The target was a DUF3775 domain-containing protein from Alphaproteobacteria.

Target sequence: MNIAEKMVRTLIDRARAYDSKEQIDDYETDPDSGESDAVESLLTGNIDPIRTEIEDWLGSLDEEAQAELVALYWIGRGDYEGRDFPDAVREARSRRSGPTEDYLLGAPMLGDYLELGLDAVIEADVFDDA

Starting minibinder sequence: DKLEELLDIAEEILKKYLDSDNEPDFDKLEKEYYKVMYVLFAERRKNVNDKELVKKIGKKVRSINKEFNKKKRERRPYWPDWQ

Structure prediction before any mutation:
Amino acid sequence: MNIAEKMVRTLIDRARAYDSKEQIDDYETDPDSGESDAVESLLTGNIDPIRTEIEDWLGSLDEEAQAELVALYWIGRGDYEGRDFPDAVREARSRRSGPTEDYLLGAPMLGDYLELGLDAVIEADVFDDA
Amino acid sequence: DKLEELLDIAEEILKKYLDSDNEPDFDKLEKEYYKVMYVLFAERRKNVNDKELVKKIGKKVRSINKEFNKKKRERRPYWPDWQ
């Protein structure tokens, strides 16, 4: 895996923070301000900087690193096993049809699926020789 | 434990999703699946110190994801692939 594990975990944290803010219905809920809730949703668009940060970072990676991230996502999604990481990377390169940031940022649960995939790849290095 | 209960709920949603045969049910069950998965991942992170449990849960979730996404791909063929 050419992309550094630390960089992948940083992305995982940023994606999870972004997902968590979208799931915060009760975080700052005010039950007596119904129209204010709609306005607050628009104001919480202040987390657009987080999404923009992730987009810019993904777009700055070379094509090999982008393919590795897609492969991790597919492993977390269950389409590949951790030990199949090289095959998944080859398939991601083969199927690339548009900007990686558009693909991944449209994925539900991106951070959690990346974490699952990364953990599976790391685990496979420990148990492949069995 | 809470992780096993959440996995059981996710598997029940999967079975309903596989058995469903109309668009409103597909959409509702997909949303329920993602909601349960969100809670499951949050709970899994609380147990990060138990590496064997985290590994076991991760394998089960990936297996359930595989079946769910296979069915979703049949119903929405362009969505899960880079196309």
């Amino acid at each position: 895996m050419n992309i550094a594990e630390k960089m992948v975990r940083t992305l995982i944290d940023r994606a999870r923070a972004y997902d968590s803010k979208e799931q915060i219905d009760d975080y700052e809920t005010d039950p007596d301000s119904g129209e204010s809730d709609a306005v607050e949703s628009l104001l919480t668009g202040n987390i657009d900087p987080i999404r923009t940060e992730i987009e810019d970072w993904l777009g700055s990676l070379d094509e090999e690193a982008q393919a590795e991230l897609v492969a991790l996502y597919w492993i977390g999604r269950g389409d590949y096993e951790g030990r199949d990481f090289p095959d998944a990377v080859r398939e991601a390169r083969s199927r690339r049809s548009g900007p990686t940031e558009d693909y991944l940022l449209g994925a539900p649960m991106l951070g959690d699926y990346l974490e699952l995939g990364l953990d599976a790849v790391i685990e496979a290095d420990v148990f492949d020789d069995a | 434990d809470k992780l096993e209960e959440l996995l059981d709920i996710a598997e029940e949603i999967l079975k309903k999703y596989l058995d469903s045969d109309n668009e409103p049910d597909f959409d509702k069950l997909e949303k329920e699946y993602y909601k349960v998965m969100y809670v499951l991942f949050a709970e899994r992170r609380k147990n990060v110190n138990d590496k064997e449990l985290v590994k076991k849960i991760g394998k089960k979730v990936r297996s359930i994801n595989k079946e769910f996404n296979k069915k979703k791909r049949e119903r929405r063929p362009y969505w899960p692939d880079w196309q």

Every structure and every effect on binding described here was computed rather than measured.

The first candidate carried D81→R in the binder's C-terminal loop and was, by the model, about as likely to bind as the starting design, which remained the reference. The aspartate had formed a salt bridge with target R77, whereas the arginine only grazed target R95. That bridge therefore seemed dispensable.

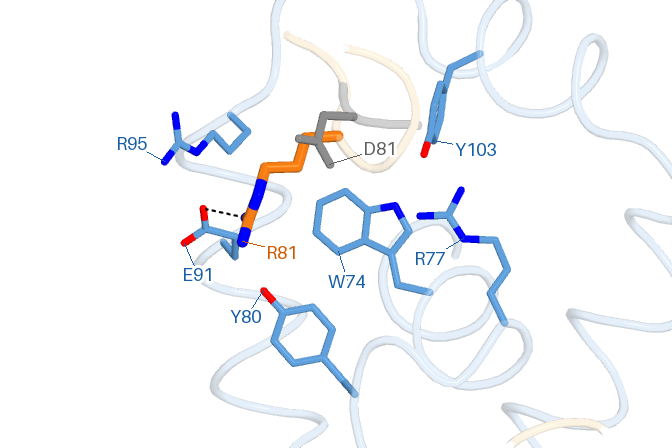
D81→R, with the old side chain gray, the new one orange and target residues, including R77, R95 and Y103, blue. Only one of the repeated predictions is pictured each time, with dashes for its possible hydrogen bonds; only those that persist from model to model count as bonds in the text.

Y34→N, in helix 2, was predicted to boost binding and gave a new reference. The tyrosine had rested against target P108 and M109, and the smaller asparagine kept only M109. Elsewhere, binder K59 gained a salt bridge with target E123, while binder R44 approached the similarly charged target R16. Removing the ring may have let the binder settle differently.

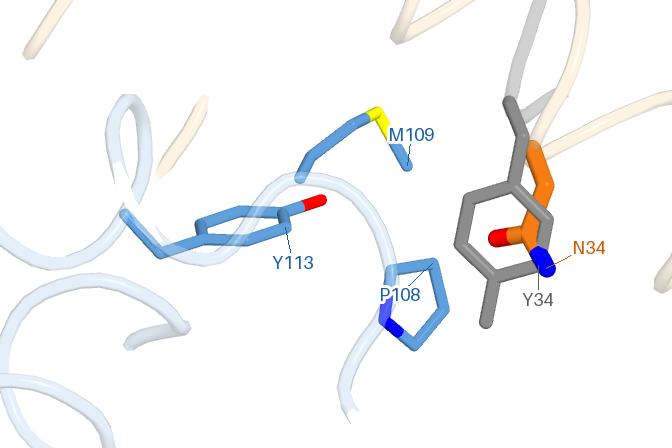
Y34→N beside target P108, M109 and Y113.

At the binder's C-terminus, Q83→L left predicted binding essentially unchanged and was not kept. The glutamine had brushed target R95 and S97. The leucine hydrogen-bonded to target Y103 through its backbone, but binder D81 lost its contacts with target R77 and Y103, perhaps cancelling any benefit.

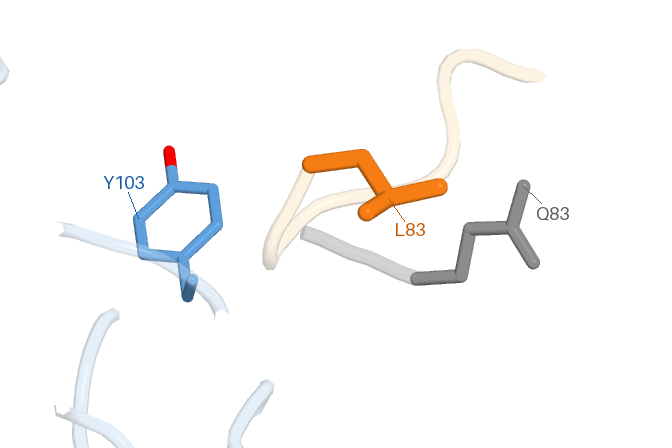
Q83→L near target Y103, with the old binder laid onto the new pose.

With R62→H in helix 3, the binder was less likely to bind, by the model, so the arginine stayed. Both residues hydrogen-bonded to the backbone of target I75 and Y80. Histidine, however, lost the salt bridge with target E81 and lay against G78 instead of G76 and L116. Being shorter and mostly uncharged, it probably could not replace arginine's reach and charge.

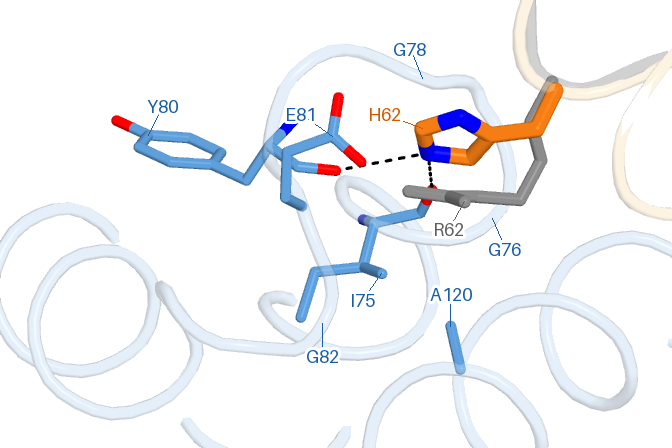
R62→H among target I75, G76, G78, Y80 and E81.

The next candidate paired F41→D in helix 2 with K66→T in helix 3 and was predicted to diminish binding greatly. It was discarded, and no reliable bound arrangement emerged. In the reference, F41 nestled among target M109, D112, Y113 and L116, while K66 only skimmed the target. Burying a carboxylate in that largely hydrophobic patch, beside an aspartate, was the likelier cause, though the pair did not isolate it.

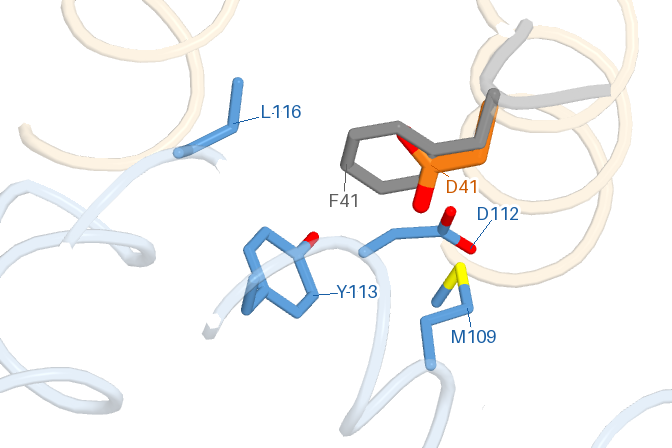
F41→D laid onto the earlier design's pose, with target M109, D112, Y113 and L116.

R73→K, in helix 3, made little difference to predicted binding, and the reference stood. The arginine had formed a salt bridge with target D79 while lying near the positive target R77, whereas the lysine made no lasting contact. An attraction and a repulsion may have disappeared together.

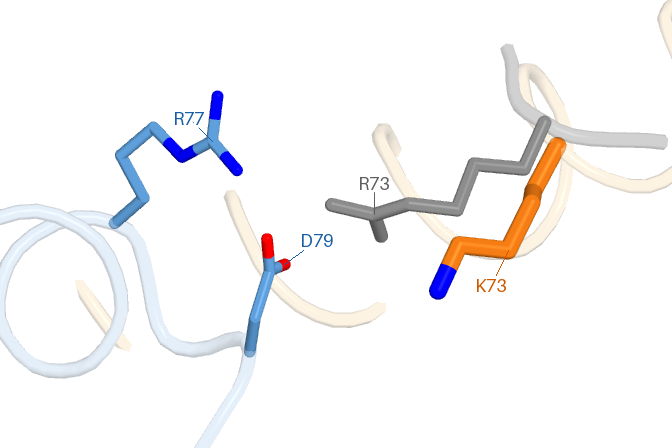
R73→K with target R77 and D79.

A candidate with K55→L in helix 3 was about as likely to bind as the reference, by the model, and was set aside. The lysine's salt bridge with target E123 gave way to leucine packing against target D119, which also gained a salt bridge from binder R44. The exchange appeared roughly even.

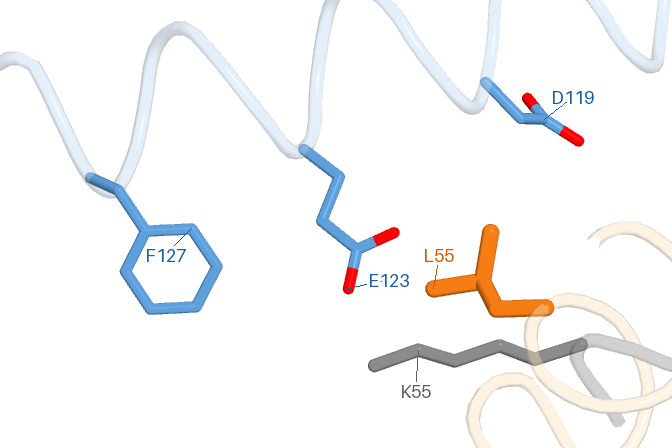
K55→L near target D119, E123 and F127.

Together, K66→G in helix 3 and D81→K in the loop were predicted to boost binding, and both entered the reference. Position 66 touched the target only lightly before and after, while position 81 left target R77 and Y103 for S97. New hydrogen bonds joined binder N69 to target D79 and binder W82 to the backbone of target A92. The loop may have seated better, but neither change could be credited alone.

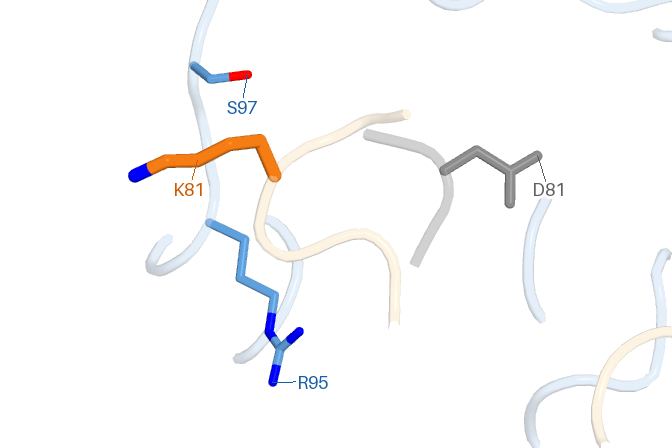
D81→K near target R95 and S97, with the old binder laid onto the new pose.

N65→T, in helix 3, made the binder more likely to bind, by the model, and was carried forward. Threonine kept the packing against target R77 and Y113 but lost asparagine's hydrogen bond to the R77 backbone. Binder N69 also lost its bond to target D79. The contacts did not explain the gain, although threonine's methyl group might suit the neighboring aromatic ring.

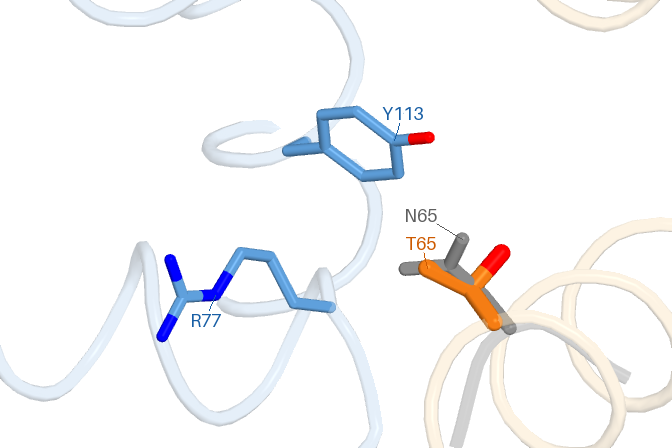
N65→T beside target R77 and Y113.

Predicted binding held steady with R45→K in helix 2, which was not adopted. Both side chains lay against target R16 despite sharing its charge, but only arginine formed a salt bridge with target D112. That bridge apparently contributed little by itself.

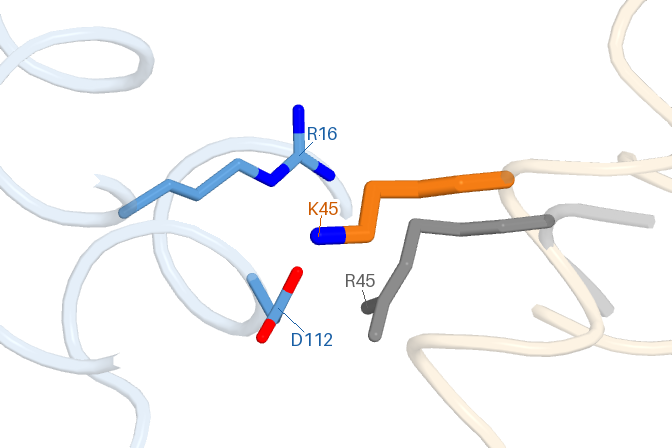
R45→K with target R16 and D112.

Combining R45→M in helix 2 with Q83→E at the C-terminus was predicted to diminish binding, and neither was kept. Methionine stayed against target R16 without the bridge to D112. Q83 had used its backbone to bond with target R77 and Y103, whereas the glutamate formed a salt bridge with R77 and hydrogen bonds with R95 and Y103. Meanwhile, binder W82 lost its bond to target A92 and its packing against R95. Disturbing the tryptophan may have outweighed the new contacts, but the two changes were not separated.

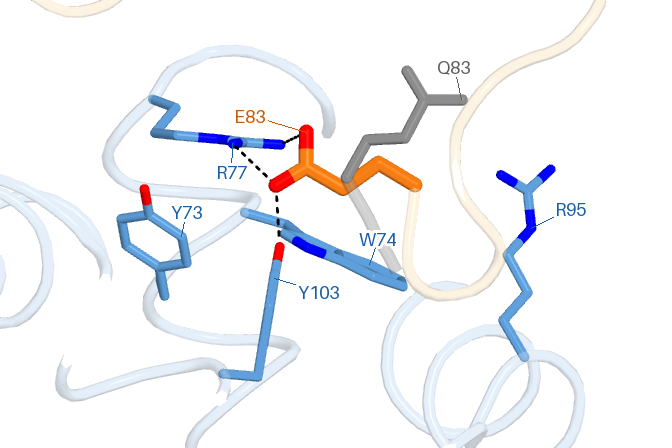
Q83→E among target W74, R77, R95 and Y103.

Y38→L in helix 2 and K81→R in the loop left the binder about as likely to bind, by the model, so the reference was retained. Leucine preserved the tyrosine's packing against target Q23 and M109, suggesting that these contacts did not require a ring. At position 81, packing against target R95 became a backbone hydrogen bond to it, with added contact at target S97.

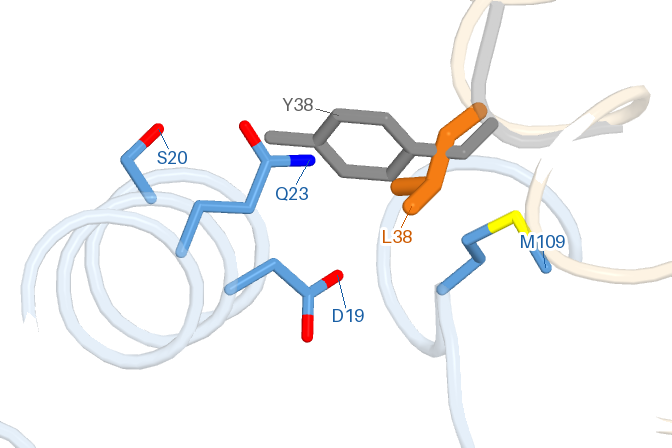
Y38→L near target D19, S20, Q23 and M109.

F41→K, alone in helix 2, made the binder far less likely to bind, by the model, and was rejected. The phenylalanine had covered target M109, D112, Y113 and L116, and with lysine the complex could not be placed with any certainty. Since candidates with either charge here fared badly, losing the large hydrophobic ring was the simplest explanation.

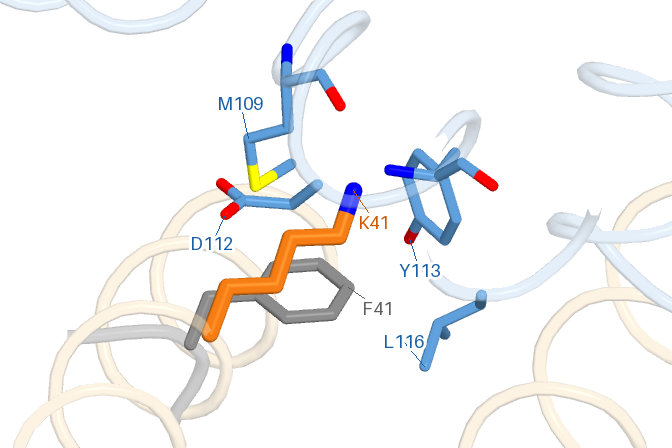
F41→K laid onto the earlier design's pose, with target M109, D112, Y113 and L116.

The pairing of Y38→R in helix 2 with P80→G in the loop was predicted to boost binding and became the reference. Arginine kept the packing against target Q23 and M109 while adding a hydrogen bond to Q23 and a salt bridge with target D19. The proline had made no persistent contact, and the glycine just reached target R95. Binder N69 and K81 also gained hydrogen bonds to target R77 and R95, respectively. The added charge, a more flexible loop or both could have been responsible.

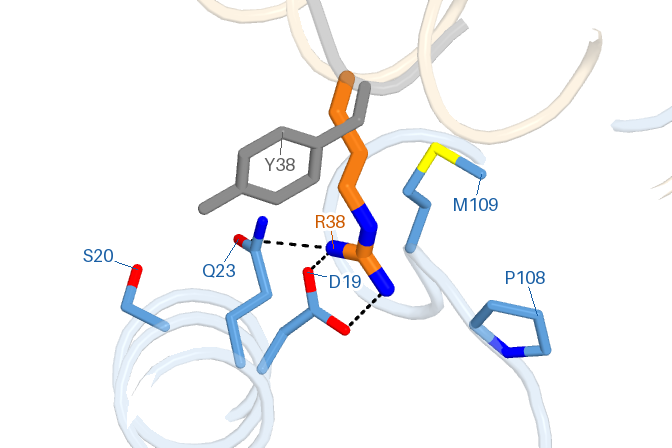
Y38→R near target D19, Q23, P108 and M109.

E5→A in helix 1, made with N69→Y in helix 3, had no clear effect on predicted binding, and both were dropped. Position 5 did not engage the target in either form. The tyrosine leaned on target R77 in place of asparagine's hydrogen bond to its backbone, and binder R38 lost its hydrogen bond to target Q23.

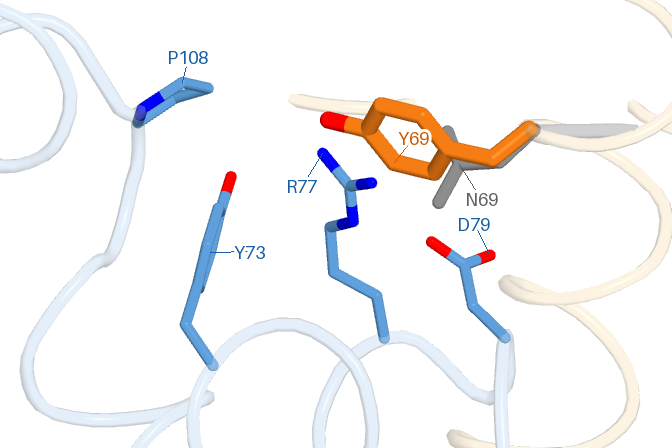
N69→Y with target Y73, R77, D79 and P108.

By the model, I57→S in helix 3 left the binder about as likely to bind, and the reference kept its isoleucine. Neither side chain had a stable contact with the target, which probably explained the indifference to a smaller, polar residue.

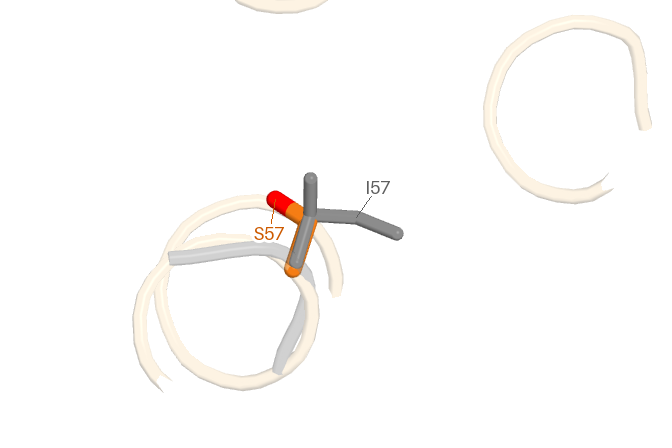
I57→S, with no target residue close enough to be drawn.

Tried alone, N69→Y was predicted neither to boost nor to diminish binding appreciably and was not kept. Packing against target R77 again replaced the hydrogen bond to its backbone, and binder R38 again lost its bond to target Q23. The match suggested that E5→A had masked nothing earlier.

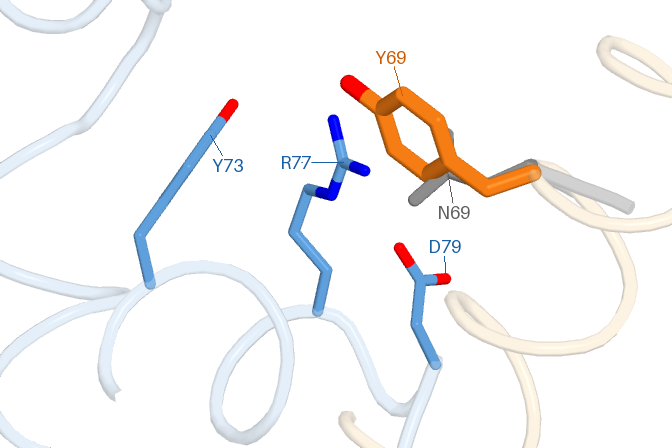
N69→Y beside target Y73, R77 and D79.

G58→A, in helix 3, left predicted binding about level and the reference unchanged. Glycine and alanine both made only glancing contact with target L116, so the extra methyl group seemed to fit without adding useful packing.

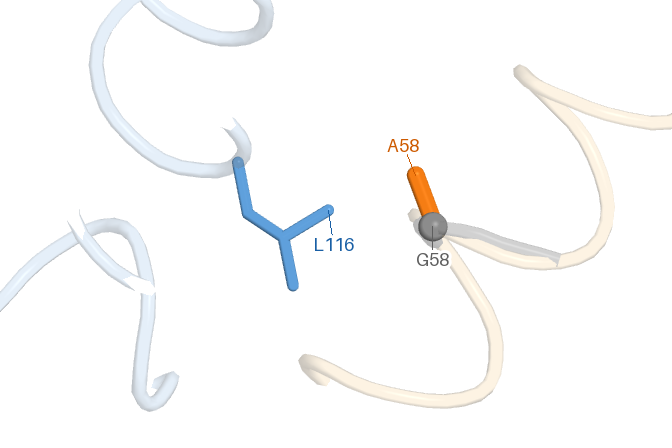
G58→A near target L116.

The best design overall carried Y34→N, Y38→R, N65→T, K66→G, P80→G and D81→K. By the model, it was far more likely to bind than the starting design, and its interface was predicted with confidence.

Final sequence: DKLEELLDIAEEILKKYLDSDNEPDFDKLEKEYNKVMRVLFAERRKNVNDKELVKKIGKKVRSITGEFNKKKRERRPYWGKWQ

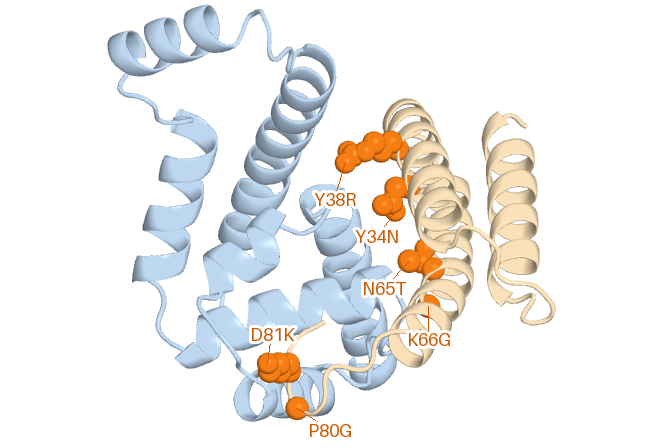
The final complex, with the target pale blue, the binder pale orange and side chains that differ from the start as orange spheres.

Above all, the predictions favored a binder that kept a hydrophobic ring at position 41, against target M109, Y113 and L116, and a long, positive arginine at 62, reaching target E81. Around these, they preferred asparagine to tyrosine at binder position 34 and threonine to asparagine at 65. Arginine at 38, facing target D19, glycines at 66 and 80, and lysine at 81 were also favored, though only as members of pairs. Binder W82 lay among target V70, W74, A92 and Y103 and looked like another anchor, but it was never varied.

The changes to avoid, by the same predictions, were a charge at binder position 41, histidine at 62, and methionine at 45 combined with glutamate at 83. Single changes at 45, 55, 73 and 81 each removed a salt bridge at little predicted cost, suggesting that this target cared more about a covered hydrophobic patch and a few well-placed charges than about collecting salt bridges.